Engineer: The site on this bacterial GIY-YIG domain-containing protein mixes nonpolar patches with charged loops. How does a binder cover the former while finding partners for the charges? Ours is a 70-residue minibinder.

Target: MGVNVTISNLNCYCVPLVEADFKDIAAIYIILCVNSDKSWTVIDVGQSGELGERINNHDRIDCWKRKCLNNNIWVCIYPMPTLKYTKENRLKLESELRSKYHNLCGKR

Starting binder: SEEEEEEVEAAEKEMLELVEQLKKTGLTPEEQIVALMDLYEVLAAKSKDPEALEIKFQPAAAMLYYKGFQ

Analyst: All structures and binding effects here are computational predictions, with no experimental measurements behind them. The binder meets the target with its second helix, its third helix and the loop that follows. The starting sequence is our working design.

Engineer: Does D38P/Y65W improve predicted binding over the working design?

Analyst: No, predicted binding declines sharply, with no reliable pose. Binder D38 forms a salt bridge with target K84, while Y65 nestles among target I25, A26, A27, L51, I77 and P79. Proline removes the charge and may distort helix 2, and tryptophan may crowd its neighbours. Either could be responsible.

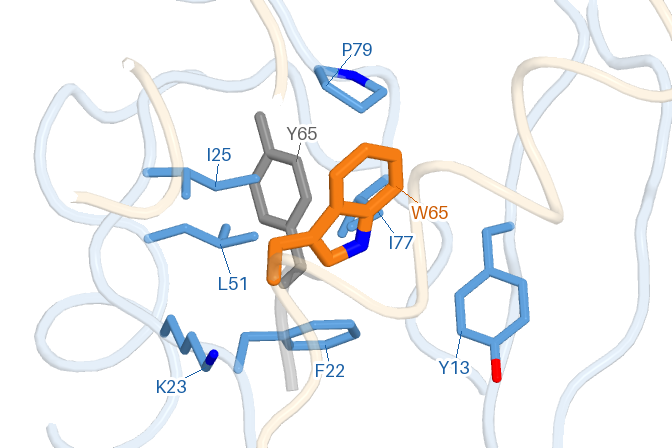
Y65W near target I25, L51, I77 and P79, with the old side chain gray, the new one orange and target residues blue. In every panel, a dashed line is a polar contact in that particular model; the discussion ignores those that don't recur across predictions.

Engineer: Is V34I/K67Y predicted to bind more strongly?

Analyst: No, it appears to bind far more weakly, and its placement is uncertain. Binder V34 rests against target P81 and L83, where isoleucine may be too large. In the binder's loop, K67 pairs with target D21 through both backbone and charge, and tyrosine cannot supply the charge.

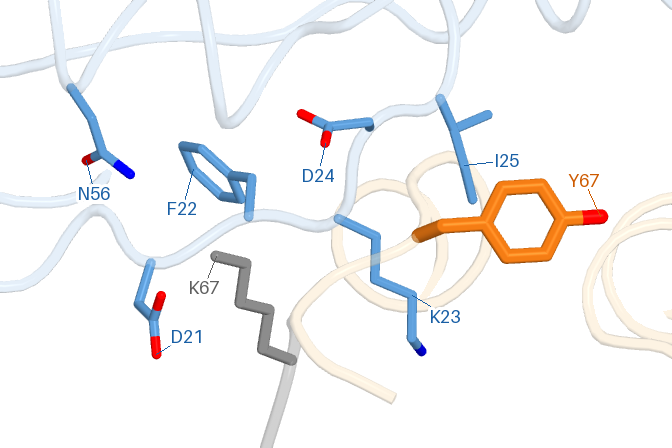
K67Y laid onto the working design's pose, near target D21, F22 and K23.

Engineer: Does E30L/L64E gain or lose affinity?

Analyst: It loses a great deal of predicted affinity and has no dependable pose. Binder E30 hydrogen-bonds to target T82 and the backbone of T82 and L83, which a leucine side chain cannot do. Binder L64 bonds to target K23 through its backbone, so the contacts leave the effect of glutamate there unclear.

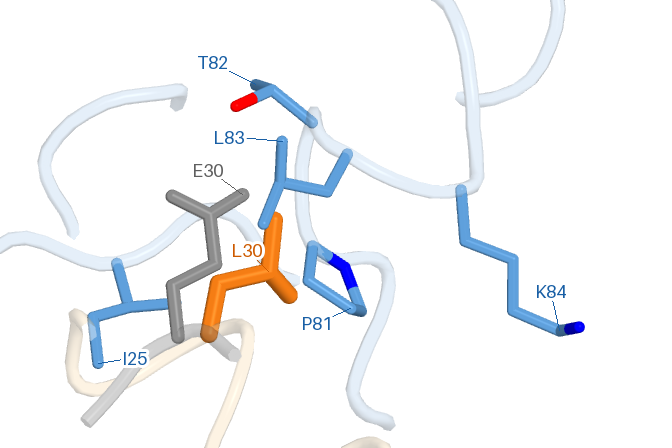
E30L laid onto the working design's pose, near target P81, T82 and L83.

Engineer: Does M37V/E54T hold onto the target as well?

Analyst: No, it is predicted to hold on much less well, without a settled position. Binder M37 reaches from helix 2 to target P81, K84 and Y85, and E54 in helix 3 hydrogen-bonds to target N11. Both replacements are shorter and beta-branched, so they may fall short or weaken their helices.

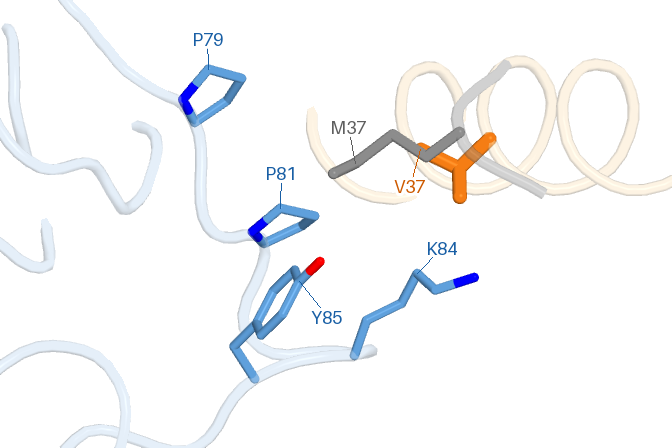
M37V near target P81, K84 and Y85.

Engineer: Might E41K/P59I be expected to bind more poorly?

Analyst: Yes, far poorer binding is expected, and no clear pose emerges. Binder E41 shares target K84 with D38, so lysine could turn an attraction into repulsion. Binder P59 lies against target N4, and isoleucine may change both that fit and the shape of helix 3.

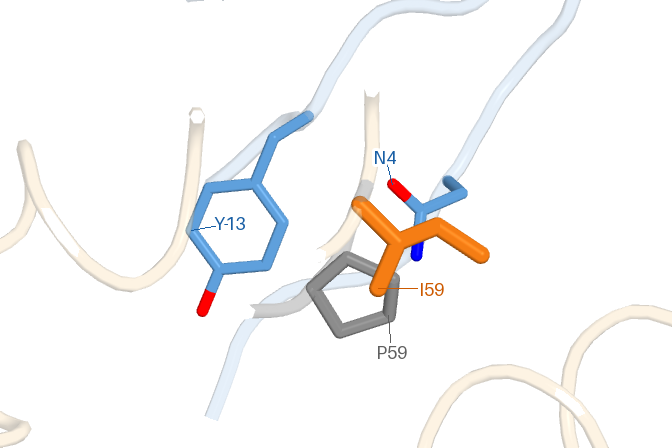
P59I near target N4 and Y13.

Engineer: True or false: E30Y/F69M strengthens binding.

Analyst: False; predicted binding gets much weaker, and the pose is unreliable. Tyrosine puts a large ring where binder E30 offers a carboxylate to the target's T82 loop. Binder F69 only grazes target K23, so I suspect position 30, although the pair cannot be separated.

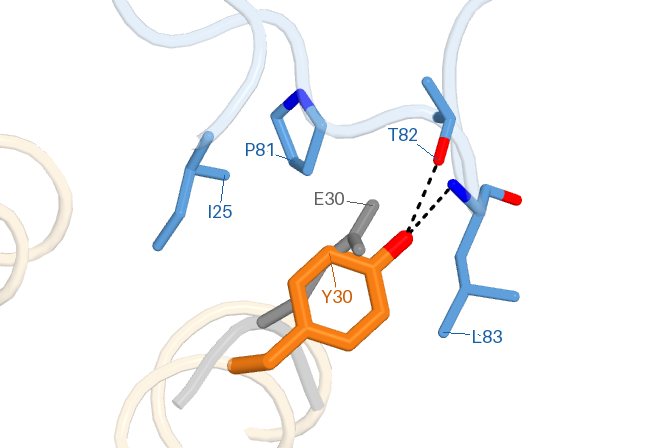
E30Y near target I25, P81, T82 and L83.

Engineer: Does E30D/Y65E improve binding?

Analyst: No, predicted binding falls steeply, with no trustworthy placement. Aspartate keeps the charge of binder E30 on a shorter side chain. Glutamate replaces the Y65 ring with a charge beside nonpolar target I25, L51 and I77, which is plausibly costly. This design says little about either mutation alone.

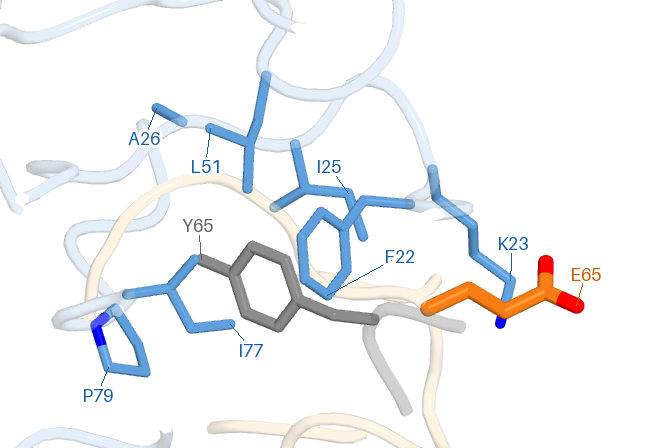
Y65E laid onto the working design's pose, near target I25, L51, I77 and P79.

Engineer: Is E31K/V34L predicted to bind more strongly?

Analyst: No, it appears far weaker and finds no convincing pose. Binder E31 just brushes target L83, but lysine adds positive charge to a helix facing target K84. Leucine, like the earlier isoleucine, enlarges position 34 against target P81 and L83, so crowding is again possible.

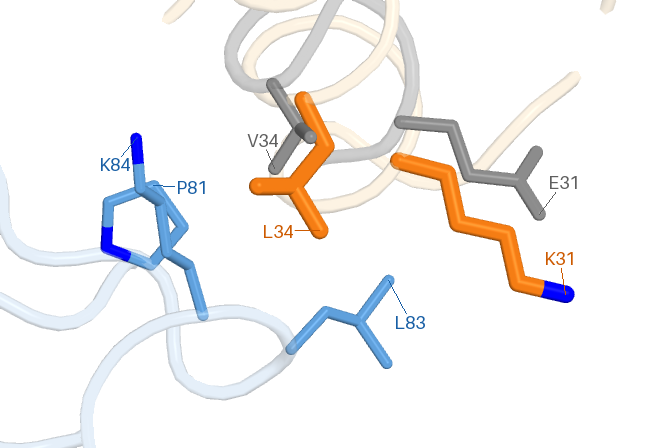
V34L and E31K near target P81, L83 and K84.

Engineer: Does L64G/Y65F gain or lose affinity?

Analyst: It loses heavily in the predictions, and its position is unresolved. Phenylalanine keeps the ring of binder Y65 but drops the hydroxyl, the likely partner of the target's A26 backbone. Glycine may also loosen the end of helix 3, where both binder residues make backbone bonds to target K23.

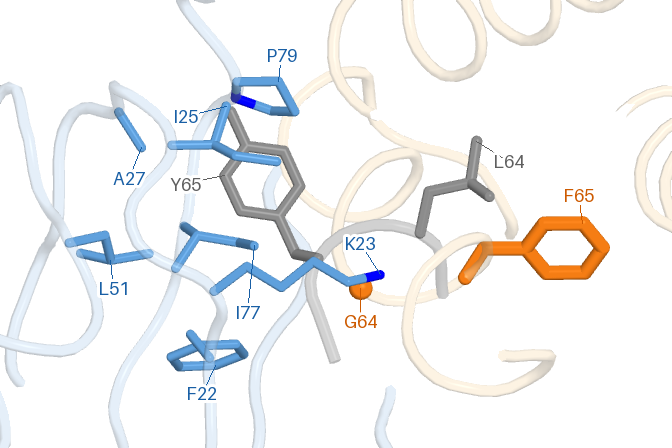
Y65F and L64G laid onto the working design's pose, near target K23, I25 and P79.

Engineer: Does Y65D/F69Q hold on as well?

Analyst: No, its predicted grip is far worse, with no credible pose. Aspartate is small and charged, presumably a poor match for the nonpolar target surface that binder Y65 covers. Glutamine removes another binder ring, although F69 has little contact to lose.

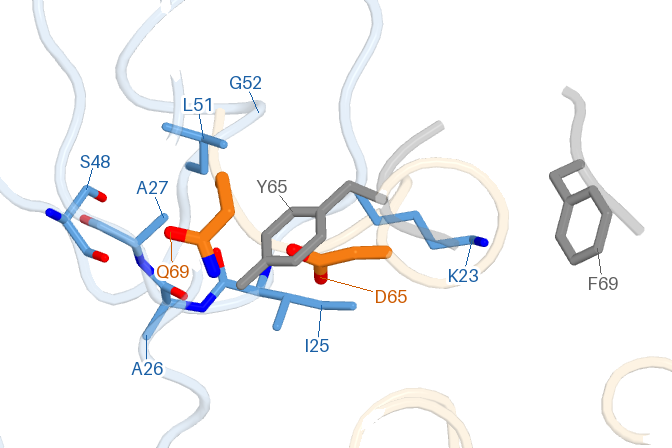
Y65D and F69Q laid onto the working design's pose, near target K23, I25, A26 and L51.

Engineer: Might D38E/Y66W bind more poorly?

Analyst: Yes, poorer binding is expected, though the drop is smaller than the earlier ones. The pose is again uncertain. Glutamate keeps the binder charge facing target K84 but extends its reach. Tryptophan enlarges binder Y66, which sits against target Y13, V15 and F22. The chemistry is preserved, so fit may be the problem.

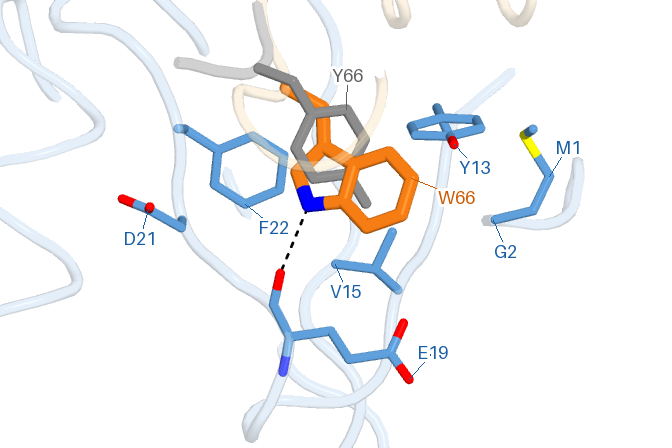
Y66W near target Y13, V15, E19 and F22.

Engineer: True or false: P29A/E31D strengthens binding.

Analyst: False; predicted binding is essentially unchanged. Binder A29 meets target K23 as proline does, and D31 skims target L83 as glutamate does. These helix 2 positions seem to tolerate modest changes, but we keep the working design as it is.

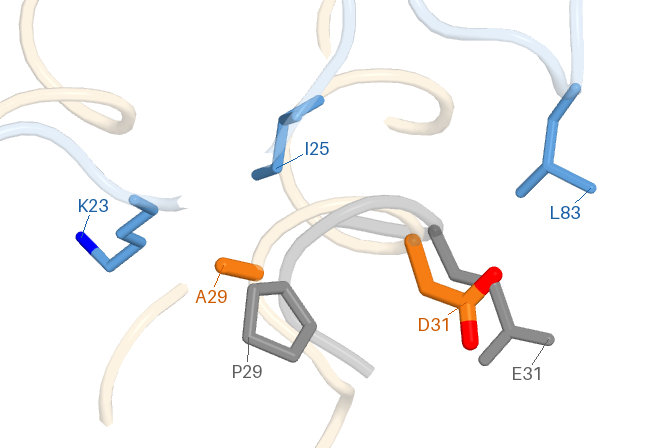
P29A and E31D near target K23, I25 and L83.

Engineer: Does P29F/E30Q improve binding?

Analyst: No, predicted binding declines greatly, leaving the pose in doubt. Phenylalanine is much bulkier than the binder's proline beside target K23. Glutamine keeps the length of binder E30 but loses its charge, which may weaken the hydrogen bonds around target T82.

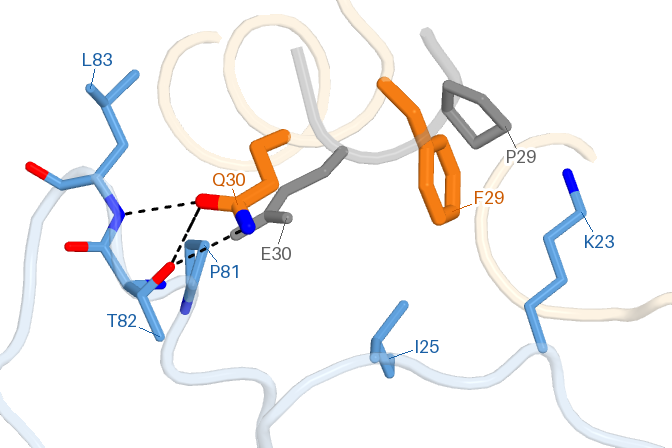
E30Q and P29F near target K23, P81, T82 and L83.

Engineer: Is E17A/V34A predicted to bind more strongly?

Analyst: Yes, it appears to bind more strongly and becomes the working design. Binder position 17, in helix 1, has no lasting target contact either way. A34 touches target L83 and K84, where valine touches P81 and L83. Nearby, binder E30 gives up target L83 but gains contact with T82 and a hydrogen bond to the A26 backbone. Binder P29 gains target I25, while I33 loses it. A smaller residue at 34 may let helix 2 settle differently, consistent with the larger ones faring badly, but E17A could contribute too.

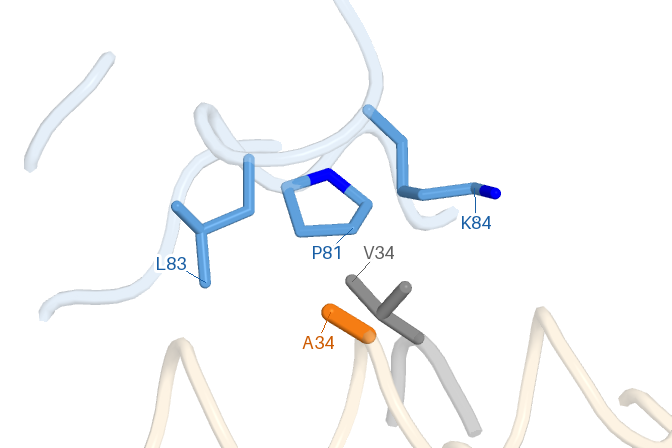
V34A near target P81, L83 and K84.

Engineer: On that new working design, does E30Q/A61P gain or lose affinity?

Analyst: It loses much of its predicted affinity and lacks a secure pose. Glutamine again neutralizes binder E30, which now links the backbones of target A26 and T82. Binder A61 hardly reaches target P79, but proline there could kink helix 3.

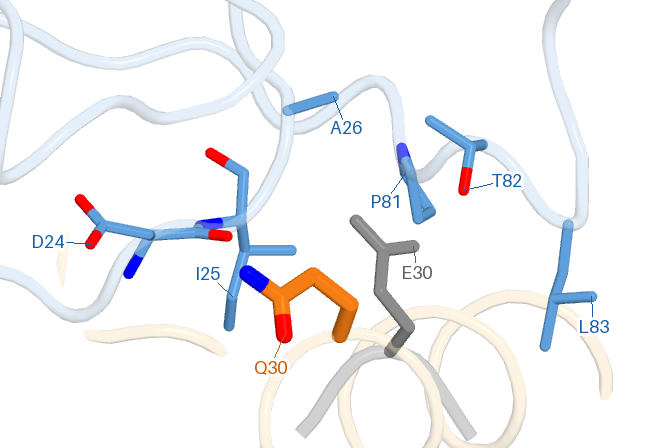
E30Q laid onto the working design's pose, near target A26, P81 and T82.

Engineer: Does Q32T/I33M hold on as well?

Analyst: No, the predicted hold is much weaker, with no firm placement. Binder Q32 is at the fringe of target K23, while I33 leans on target P81. Threonine is less suited to a helix, and methionine is more flexible than isoleucine, but the contacts do not explain so large a loss.

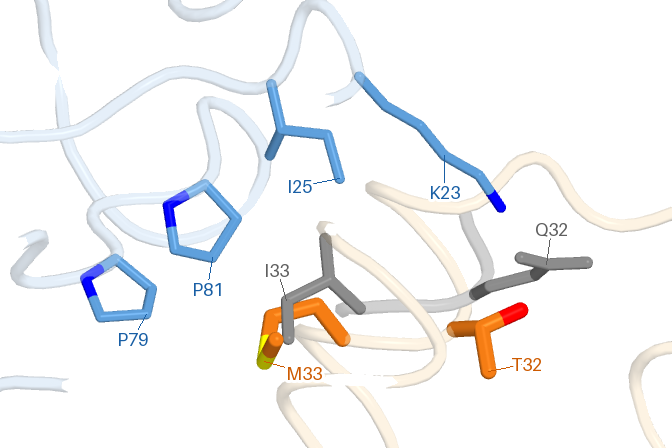
I33M and Q32T near target K23, I25 and P81.

Engineer: Might E30D/F69Y bind more poorly?

Analyst: No; it should bind far better, according to the predictions, and both mutations are kept. Binder D30 retains the hydrogen bonds to target T82 and the A26 and T82 backbones, and still touches P81, though it no longer rests on I25 or T82. Binder F69 has no persistent contact in the previous working design, whereas Y69 lies against target M1 and Y13 and hydrogen-bonds to Y13.

Elsewhere, binder I33 regains target I25, A34 picks up P81, and Y65 gains F22 but loses its bond to A26. Binder P29 leaves target I25, and M37 leaves P79. A compact carboxylate and an added aromatic anchor may both help, though neither is isolated. The result also suggests that Y65E is the main trouble in E30D/Y65E.

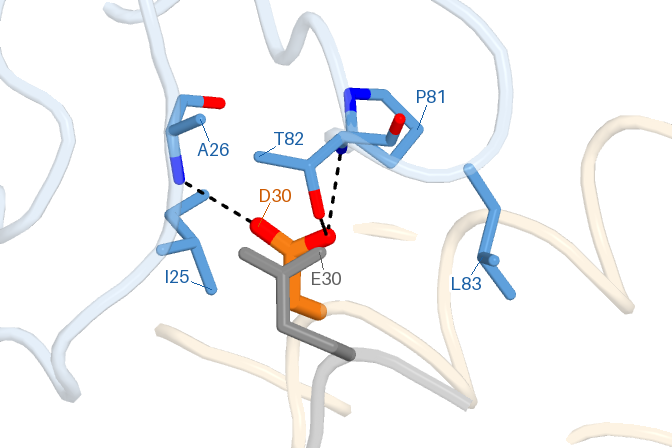
E30D near target A26, P81 and T82.

Engineer: Which design is best overall?

Analyst: The one carrying E17A/E30D/V34A/F69Y. Its modelled interface is confident, and it is predicted to bind far better than the start.

Final binder: SEEEEEEVEAAEKEMLALVEQLKKTGLTPDEQIAALMDLYEVLAAKSKDPEALEIKFQPAAAMLYYKGYQ

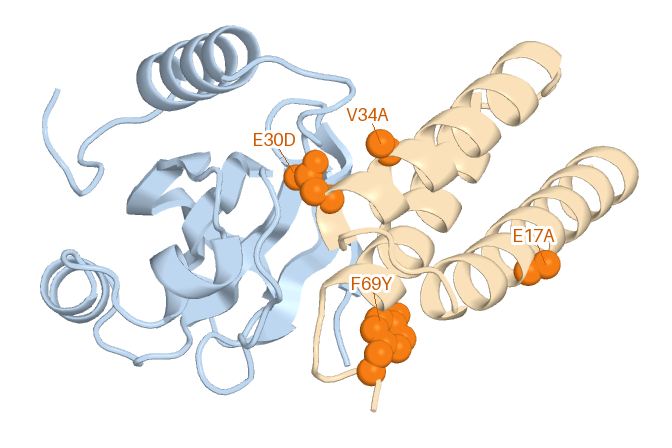
The final complex, with the target pale blue, the binder pale orange and side chains that differ from the start as orange spheres.

Engineer: So what does this target want from a binder?

Analyst: On binder helix 2, the predictions favor a carboxylate at 30, aspartate in the best design, between target A26 and T82. They favor a small residue at 34, flanked by nonpolar I33 and M37 around target P81, and acidic D38 and E41 facing target K84. On helix 3, polar E54 and Q58 meet target N11, and Y65 covers target F22, I25, I77 and P79. In the binder's loop, tyrosines at 66 and 69 lie against target Y13, and K67 pairs with target D21.

The predictions argue against neutral residues at 30, extra bulk at 34 or 66, replacing Y65, positive charges facing target K84, and new prolines within the helices. Because every design pairs two mutations, these preferences remain inferences rather than isolated effects.